# Tuning an antibody against a hemerythrin domain-containing protein

An aspartate sits in a loop among helices rich in acidic side chains. This is the site our antibody Fv faces on a hemerythrin domain-containing protein from Mycolicibacterium. Every structure and every effect on binding described here comes from computation, not experiment.

Target sequence: MPLLRDYIAEHERAVDHGREAVRALDRGELDAARQLVAAMFEELRSHWQGEENGLFAVMHDDDLYAEHIDPLVAEHRELAAFLEVVDLSDPDDQKRLRAEIEELYMHIAKEEDGLFPAALTALDGADWDAAMAGWQAAHPGREMIR

Starting antibody: VH: EVKLLESGPGLVQPSQTLSLTCTVSGFSLTSFIVSWVRQPPGKGLEWIAAIWSDGDTYYNSALKSRLSINRDTSKSQVFLKMNSLQTEDTAIYFCTRSRKYSPPYYWGPGTMVTVSS VL: DIQMTQSPPSLSASLGDKVTITCQASQDIREYLAWYQQKPGKAPRQLIRYVTILKLGTPSRFSGSGSGRDFSFSISNVASEDIASYYCLQWYDLNTFGAGTKLEIK

Folding the sequences together gives this model.
Amino acid sequence: MPLLRDYIAEHERAVDHGREAVRALDRGELDAARQLVAAMFEELRSHWQGEENGLFAVMHDDDLYAEHIDPLVAEHRELAAFLEVVDLSDPDDQKRLRAEIEELYMHIAKEEDGLFPAALTALDGADWDAAMAGWQAAHPGREMIR
Amino acid sequence: EVKLLESGPGLVQPSQTLSLTCTVSGFSLTSFIVSWVRQPPGKGLEWIAAIWSDGDTYYNSALKSRLSINRDTSKSQVFLKMNSLQTEDTAIYFCTRSRKYSPPYYWGPGTMVTVSS
Amino acid sequence: DIQMTQSPPSLSASLGDKVTITCQASQDIREYLAWYQQKPGKAPRQLIRYVTILKLGTPSRFSGSGSGRDFSFSISNVASEDIASYYCLQWYDLNTFGAGTKLEIK
Repeated sequence: MPLLRDYIAEHERAVDHGREAVRALDRGELDAARQLVAAMFEELRSHWQGEENGLFAVMHDDDLYAEHIDPLVAEHRELAAFLEVVDLSDPDDQKRLRAEIEELYMHIAKEEDGLFPAALTALDGADWDAAMAGWQAAHPGREMIR
Repeated sequence: EVKLLESGPGLVQPSQTLSLTCTVSGFSLTSFIVSWVRQPPGKGLEWIAAIWSDGDTYYNSALKSRLSINRDTSKSQVFLKMNSLQTEDTAIYFCTRSRKYSPPYYWGPGTMVTVSS
Repeated sequence: DIQMTQSPPSLSASLGDKVTITCQASQDIREYLAWYQQKPGKAPRQLIRYVTILKLGTPSRFSGSGSGRDFSFSISNVASEDIASYYCLQWYDLNTFGAGTKLEIK
């Protein structure tokens, strides 16, 4: 499905920025790390809106899927709350950032290995159209991967 | 299909005790939160009580001394008791379902309770 | 308990207007904020949860914003079917509805 390829590409870009931020911290390059965290957060914000108003919204009416979606949205908000106020000059925030990037890997696995496969079997064409419209609203002017 | 349906006495007198029942279907009470919300005629919504999936109970602090919420999971029923009724307790009483990480989505149609002598 | 101050209590709008309703929480509720629509004689209908997530079937002209203590709900291009009362709900600690906003079309 085209939409899932876009979500996966967004995941990969966010993780790449996060990994590069950690490498910059390891080298003591705080300004580079700040820019990479800011880039990661910018990517994640639009990505989360595209999921929450896209695929998640379409699947949320089914209790089976809502049970898994609700904790994922809560995880989006907790990471957002941290990234909004993170101060990389604080060693405690550096440590927490490393932990949050590890949690992000687990979060992505729940989506790519759990929810996305379930969507491929559960959703019909109208469902995919609604999910794609929600993604497009979060990414104005961007084209989906064909 | 998820459904909630309220039932109650309709008309009660001041100082009496209100007893309401929410009968649910399409889900287990051990997996969801059920809440009571009331609305006086022409006024806003007021959350009053909830019972969580684990059986823990929570109350609006202004009303807590007069309220008791319980359930019978085998009958799919949630009960609300309110003591010492006053005319200000006249309202439509709704039950609704939610989750820890999601606010109410499914609502019953509500039942009118009139407190009058 | 957390207090929710919703304003205005009523609005009168023309078709096609943009209207905005606000809610202020008495403490930080992060983004545990939802918006409901209620038409006369009906149960409330969820429009938005987590400040910005539209419930499936909610027209895209409805939107929400805010965080922490200050939240806004907007209807762009107001239509006649939008005549209703609107409520915010916090669900961070217990539940608290705002007092409501009645929208009328003039």

Numbering runs sequentially along each chain. At the start, heavy-chain Arg97 and Arg99 in CDR-H3 form salt bridges with that aspartate, target Asp63, while light-chain CDR-L2 lies against the neighbouring helices. Each variant is built on the template, the best design so far.

## Heavy-chain Phe32 to Tyr and Tyr101 to His; light-chain Trp91 to Tyr

Up, down or flat: where do these mutations send predicted binding? Far down.

In the template, heavy-chain Tyr101 rests on target Asp70, Pro71 and Ala74, heavy-chain Phe32 grazes target Asp63, and light-chain Trp91 has no stable contact. The variant cannot be placed reliably. Histidine may cover the helix less well, but no mutation is isolated.

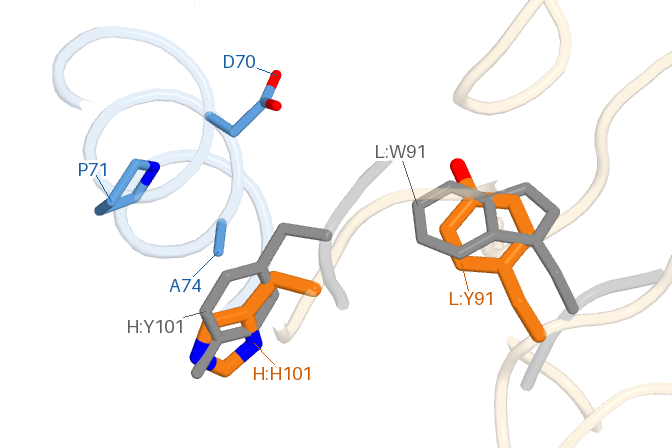
Heavy-chain Tyr101 to His and light-chain Trp91 to Tyr, old side chains gray and new orange, with target Asp70, Pro71 and Ala74 in blue. These views use one predicted model apiece and draw its polar contacts as dashes; a bond that most other predictions lack is treated as absent in the text.

## Heavy-chain Tyr105 to Glu; light-chain Arg30 to Lys and Leu54 to Tyr

How does this trio alter recognition of the target? Predicted recognition improves greatly, and this becomes the template.

Light-chain Tyr54 keeps the backbone hydrogen bond to target Asn53 and adds packing there, while light-chain Thr52 gains a hydrogen bond to target Gln49. Such gains may outweigh the apparent costs: light-chain position 30 loses its salt bridge to target Glu78, and heavy-chain Glu105 brings like charge near target Asp61.

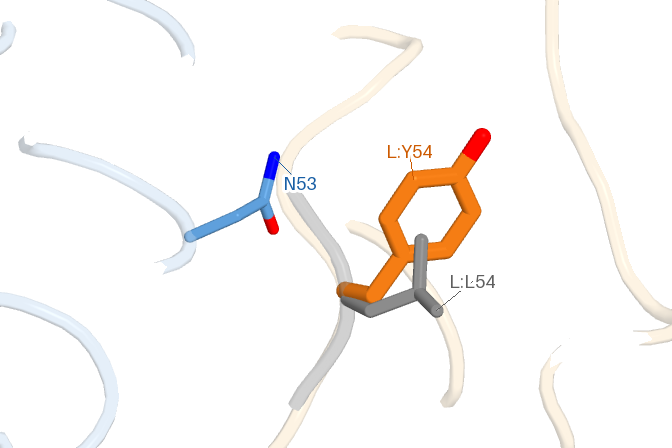
Light-chain Leu54 to Tyr beside target Asn53.

## Heavy-chain Arg99 to Tyr, Tyr101 to Ile and Ser102 to Asn

Is this CDR-H3 variant a stronger binder? No, it is predicted to be far weaker.

Heavy-chain Arg99 pairs with target Asp63 and Asp70 in the template, and neutral tyrosine cannot form those salt bridges. The ring over target Pro71 goes too. With no dependable model of the complex, either loss is a plausible cause.

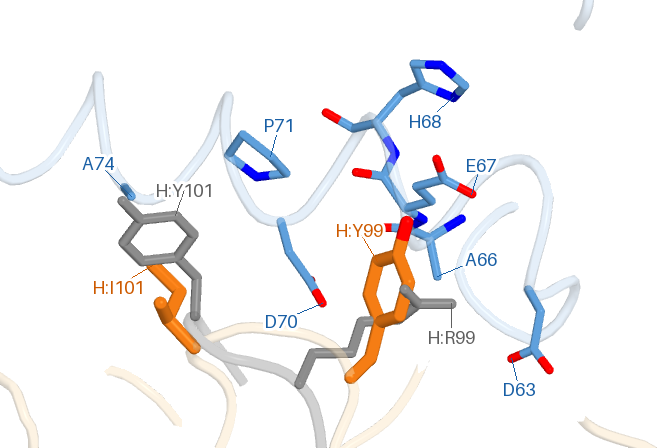
Heavy-chain Arg99 to Tyr and Tyr101 to Ile, overlaid on the template's pose near target Asp63, Asp70 and Pro71.

## Heavy-chain Arg97 to Glu and Glu105 to Ser; light-chain Leu56 to Met

Does modelled binding go up, go down or stay flat? Sharply down.

No convincing placement emerges. Light-chain Leu56 only brushes the target in the template, so the likelier culprit is heavy-chain Glu97, which puts a negative charge where arginine pairs with target Asp63.

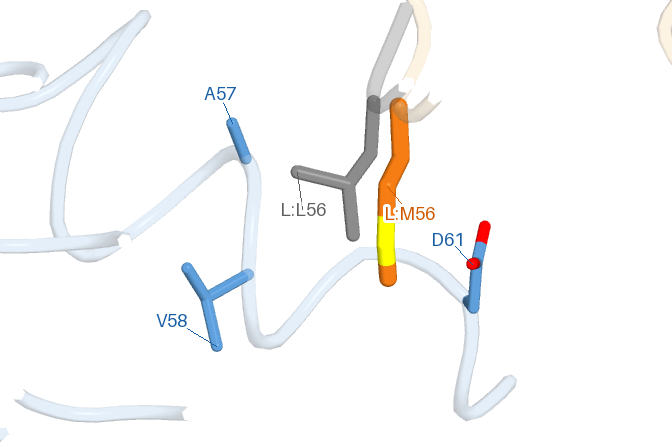
Light-chain Leu56 to Met, overlaid on the template's pose near target Ala57, Val58 and Asp61.

## Heavy-chain Trp52 to Asp and Tyr106 to Arg; light-chain Glu31 to Gly

What do these mutations do to recognition? It improves in the model, and all three carry forward.

The contacts offer little explanation. Light-chain Gly31 in CDR-L1 gives up a salt bridge and packing with target Arg77, and the heavy-chain positions touch little or nothing before or after. Elsewhere, heavy-chain Ser102 gains a hydrogen bond to target Asp70.

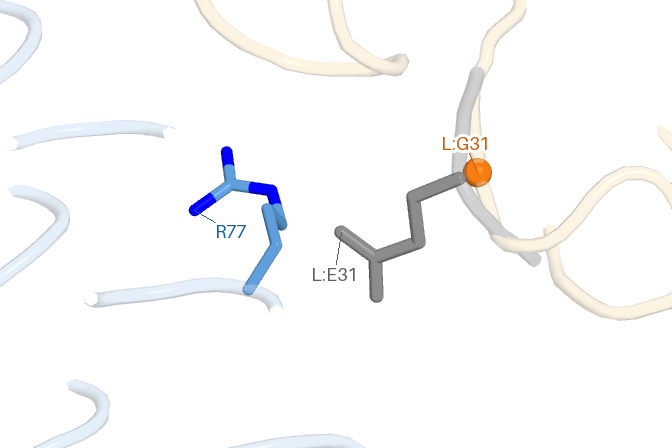
Light-chain Glu31 to Gly beside target Arg77.

## Heavy-chain Phe32 to Val and Arg99 to Tyr

Does this pair make a stronger binder? No, the prediction is much weaker.

Heavy-chain Tyr99 still lies against target Ala66 and Glu67, but lacks arginine's salt bridges to target Asp63 and Asp70. In CDR-H1, heavy-chain Val32 loses phenylalanine's packing on target Asp63. Other antibody arginines pick up those aspartates, which suggests that the placement of a charge matters as well as its presence.

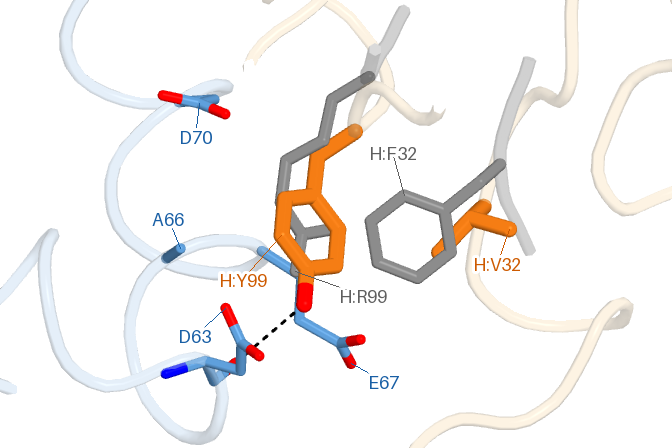
Heavy-chain Arg99 to Tyr and Phe32 to Val with target Asp63, Ala66, Glu67 and Asp70.

## Heavy-chain Ser102 to Gly; light-chain Tyr54 to Glu and Leu56 to Phe

Up, down or flat for this combination? Computed binding goes far down.

Light-chain Phe56 gains packing on target Ala57, Val58 and Ala130, and light-chain Glu54 keeps the backbone bond to target Asn53. However, hydrogen bonds to target Asp70 and Gln49 disappear, and the extra hydrophobic contact apparently cannot compensate.

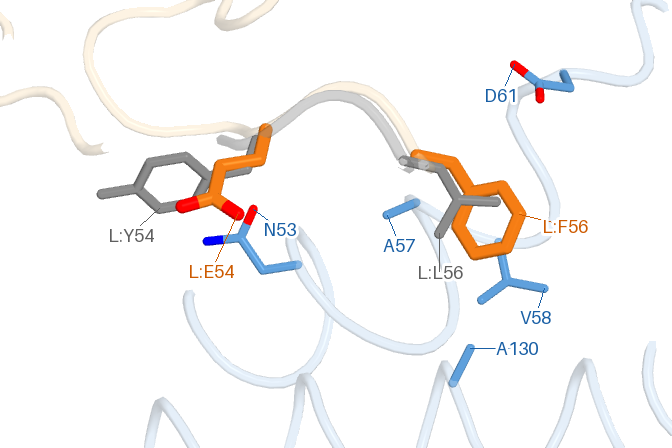
Light-chain Leu56 to Phe and Tyr54 to Glu with target Asn53, Ala57, Val58 and Ala130.

## Heavy-chain Tyr101 to Phe; light-chain Arg49 to Gln and Leu56 to Asn

How does recognition respond here? It is predicted to worsen greatly.

Heavy-chain Phe101 lacks only a hydroxyl, while light-chain Gln49 replaces a framework arginine that leans on target His60. Losing positive charge may hurt on this acidic surface, but the variant's position is too uncertain to tell.

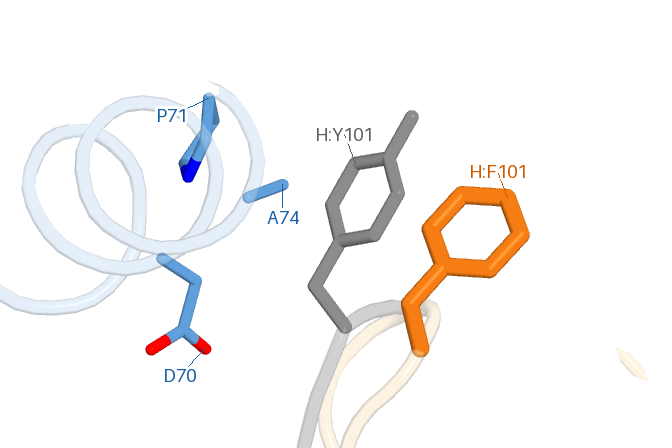
Heavy-chain Tyr101 to Phe, overlaid on the template's pose near target Asp70, Pro71 and Ala74.

## Heavy-chain Arg99 to Pro; light-chain Thr52 to Tyr

Is this variant stronger? No, it is expected to bind far more weakly.

It finds no trustworthy pose. Proline removes the charge serving target Asp63 and Asp70 and may distort CDR-H3. Tyrosine may be too bulky where light-chain Thr52 hydrogen-bonds to target Gln49 and Asn53.

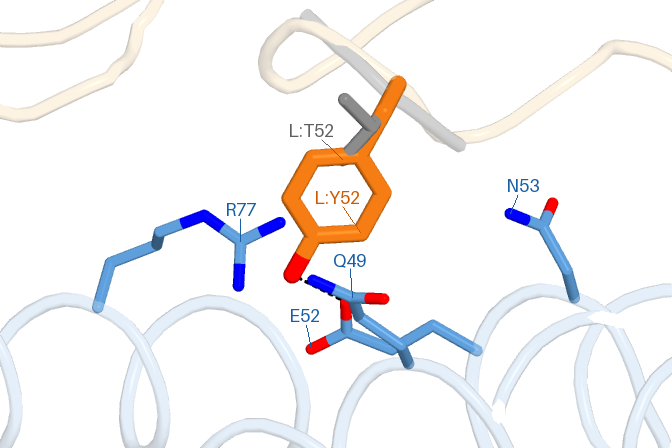
Light-chain Thr52 to Tyr with target Gln49, Glu52, Asn53 and Arg77.

## Heavy-chain Tyr101 to Phe; light-chain Tyr50 to Ala and Thr52 to Val

Would you call this one up, down or flat? Steeply down, by prediction.

Alanine probably cannot replace light-chain Tyr50's packing on target Val73 and Arg77, and valine lacks threonine's hydroxyl for bonding to target Gln49. The complex is unresolved, and heavy-chain Phe101 may also contribute.

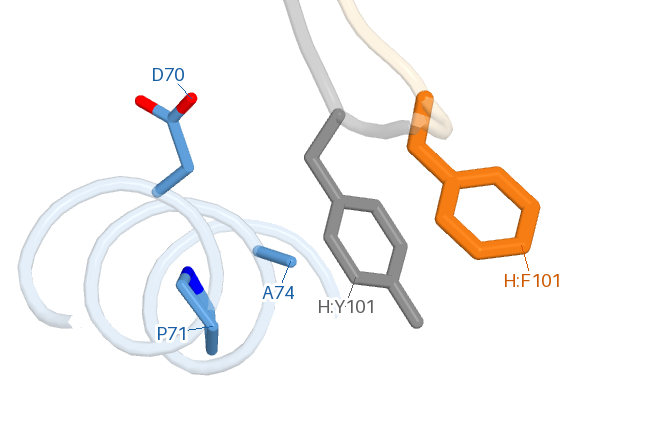
Heavy-chain Tyr101 to Phe, superimposed on the template's pose beside target Asp70, Pro71 and Ala74.

## Light-chain Arg49 to Tyr, Thr52 to Gly and Leu56 to Ile

How do these light-chain mutations change recognition? Modelled recognition becomes far worse.

The side chains that meet target His60 and Gln49 are replaced together, and no reliable arrangement results. Glycine may also loosen CDR-L2.

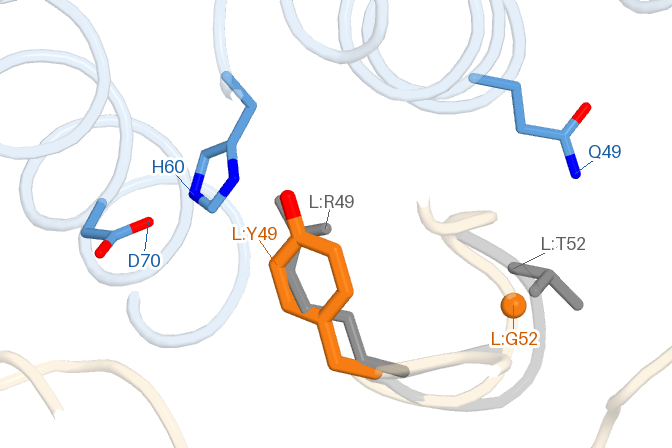
Light-chain Arg49 to Tyr and Thr52 to Gly with target Gln49, His60 and Asp70.

## Heavy-chain Gly26 to Asp, Arg97 to Thr and Glu105 to Arg

Does this variant bind more strongly? No, it is predicted to be weaker.

Heavy-chain Thr97 loses the salt bridge to target Asp63, and heavy-chain Asp26 makes no lasting contact. Heavy-chain Arg105 takes up that aspartate and bonds to the backbone of target His60 and Asp61, but heavy-chain Arg99 loses its own bridge to target Asp63. The relocated arginine seems only a partial substitute.

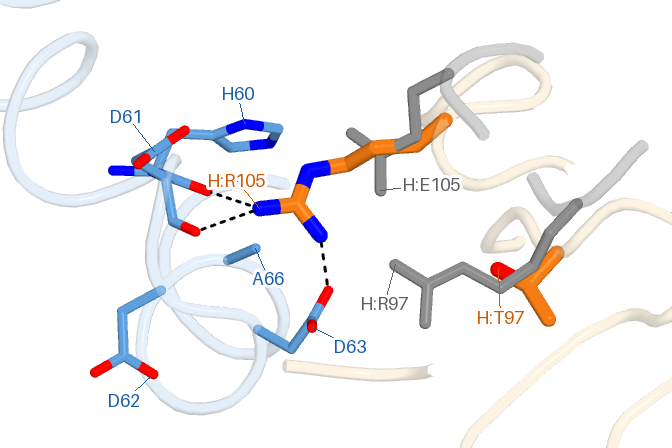
Heavy-chain Glu105 to Arg and Arg97 to Thr with target His60, Asp61 and Asp63.

## Heavy-chain Arg106 to Tyr; light-chain Leu56 to Glu

Up, down or flat with this pair? Predicted binding goes up, giving a new template.

Local contacts do not explain it: heavy-chain Tyr106 has no stable partner, and light-chain Glu56 sits near the like-charged target Asp61. The benefit may lie farther off, where light-chain Lys30 gains a salt bridge to target Glu78 and light-chain Tyr50 regains a backbone hydrogen bond to target Arg77.

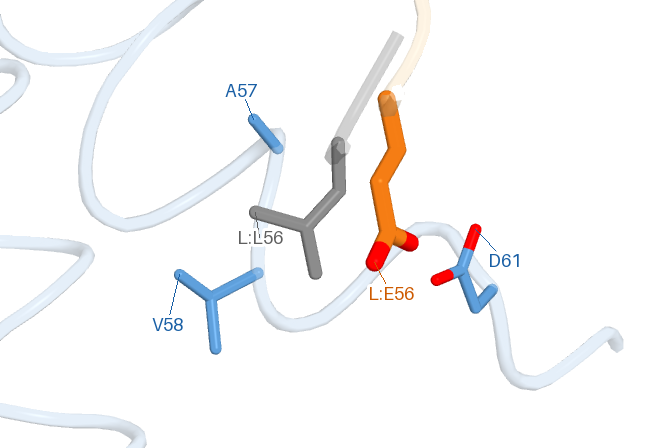
Light-chain Leu56 to Glu with target Ala57, Val58 and Asp61.

## Light-chain Lys30 to Arg, Thr52 to Gln and Tyr54 to Gln

What happens to recognition now? It worsens greatly in the model.

The antibody shifts. Light-chain Arg30 lacks lysine's contacts with target Glu78 and Ala81, and the glutamines fail to keep the hydrogen bonds to target Gln49 and Asn53. Since arginine reaches target Glu78 in the starting design, the CDR-L2 mutations look more suspect.

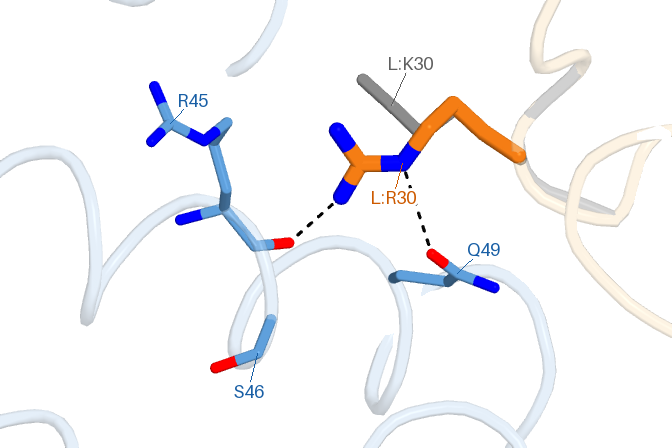
Light-chain Lys30 to Arg, with the template overlaid on the new pose near target Arg45, Ser46 and Gln49.

## Heavy-chain Phe32 to Leu; light-chain Tyr32 to Arg and Tyr50 to Asp

Is this a stronger binder? No, computed binding is far weaker.

In the template, heavy-chain Phe32 rests on target Asp63, light-chain Tyr50 covers target Val73 and Arg77, and light-chain Tyr32 skims target Ala74. The variant has no credible placement, possibly because this aromatic packing is lost.

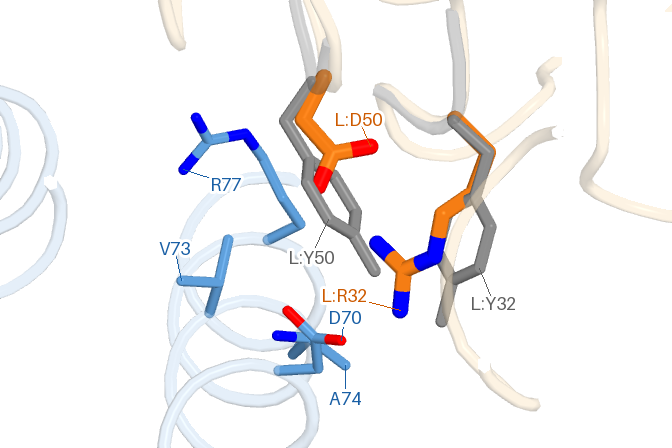
Light-chain Tyr50 to Asp and Tyr32 to Arg, overlaid on the template's pose near target Val73, Ala74 and Arg77.

## What this target wants

The best design carries heavy-chain Trp52 to Asp and Tyr105 to Glu, with light-chain Arg30 to Lys, Glu31 to Gly, Leu54 to Tyr and Leu56 to Glu. Its predicted binding is far better than the starting antibody's.

Final antibody: VH: EVKLLESGPGLVQPSQTLSLTCTVSGFSLTSFIVSWVRQPPGKGLEWIAAIDSDGDTYYNSALKSRLSINRDTSKSQVFLKMNSLQTEDTAIYFCTRSRKYSPPEYWGPGTMVTVSS VL: DIQMTQSPPSLSASLGDKVTITCQASQDIKGYLAWYQQKPGKAPRQLIRYVTIYKEGTPSRFSGSGSGRDFSFSISNVASEDIASYYCLQWYDLNTFGAGTKLEIK

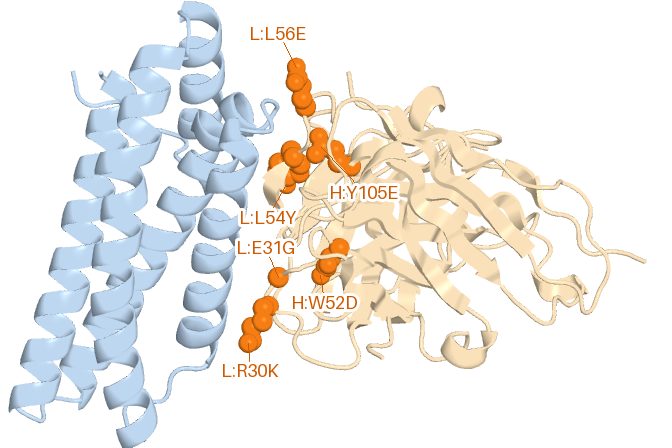
The final complex, target pale blue and antibody pale orange, with side chains that differ from the start as orange spheres.

The predictions favor heavy-chain arginines at 97 and 99 against target Asp63, the latter also reaching target Asp70. They favor aromatic packing from heavy-chain Phe32 on target Asp63, heavy-chain Tyr101 around target Pro71, and light-chain Tyr50 on target Val73 and Arg77.

They also favor the small hydroxyl-bearing light-chain Thr52 at target Gln49, hydrophobic light-chain Ile53 at target Val73, and light-chain Tyr54 at target Asn53. Basic light-chain Arg49 and Lys30 meet target His60 and Glu78, respectively.

They disfavor removing those heavy-chain arginines, stripping the contacting rings or replacing light-chain Thr52. Because every variant combines mutations, each single-position preference remains an inference.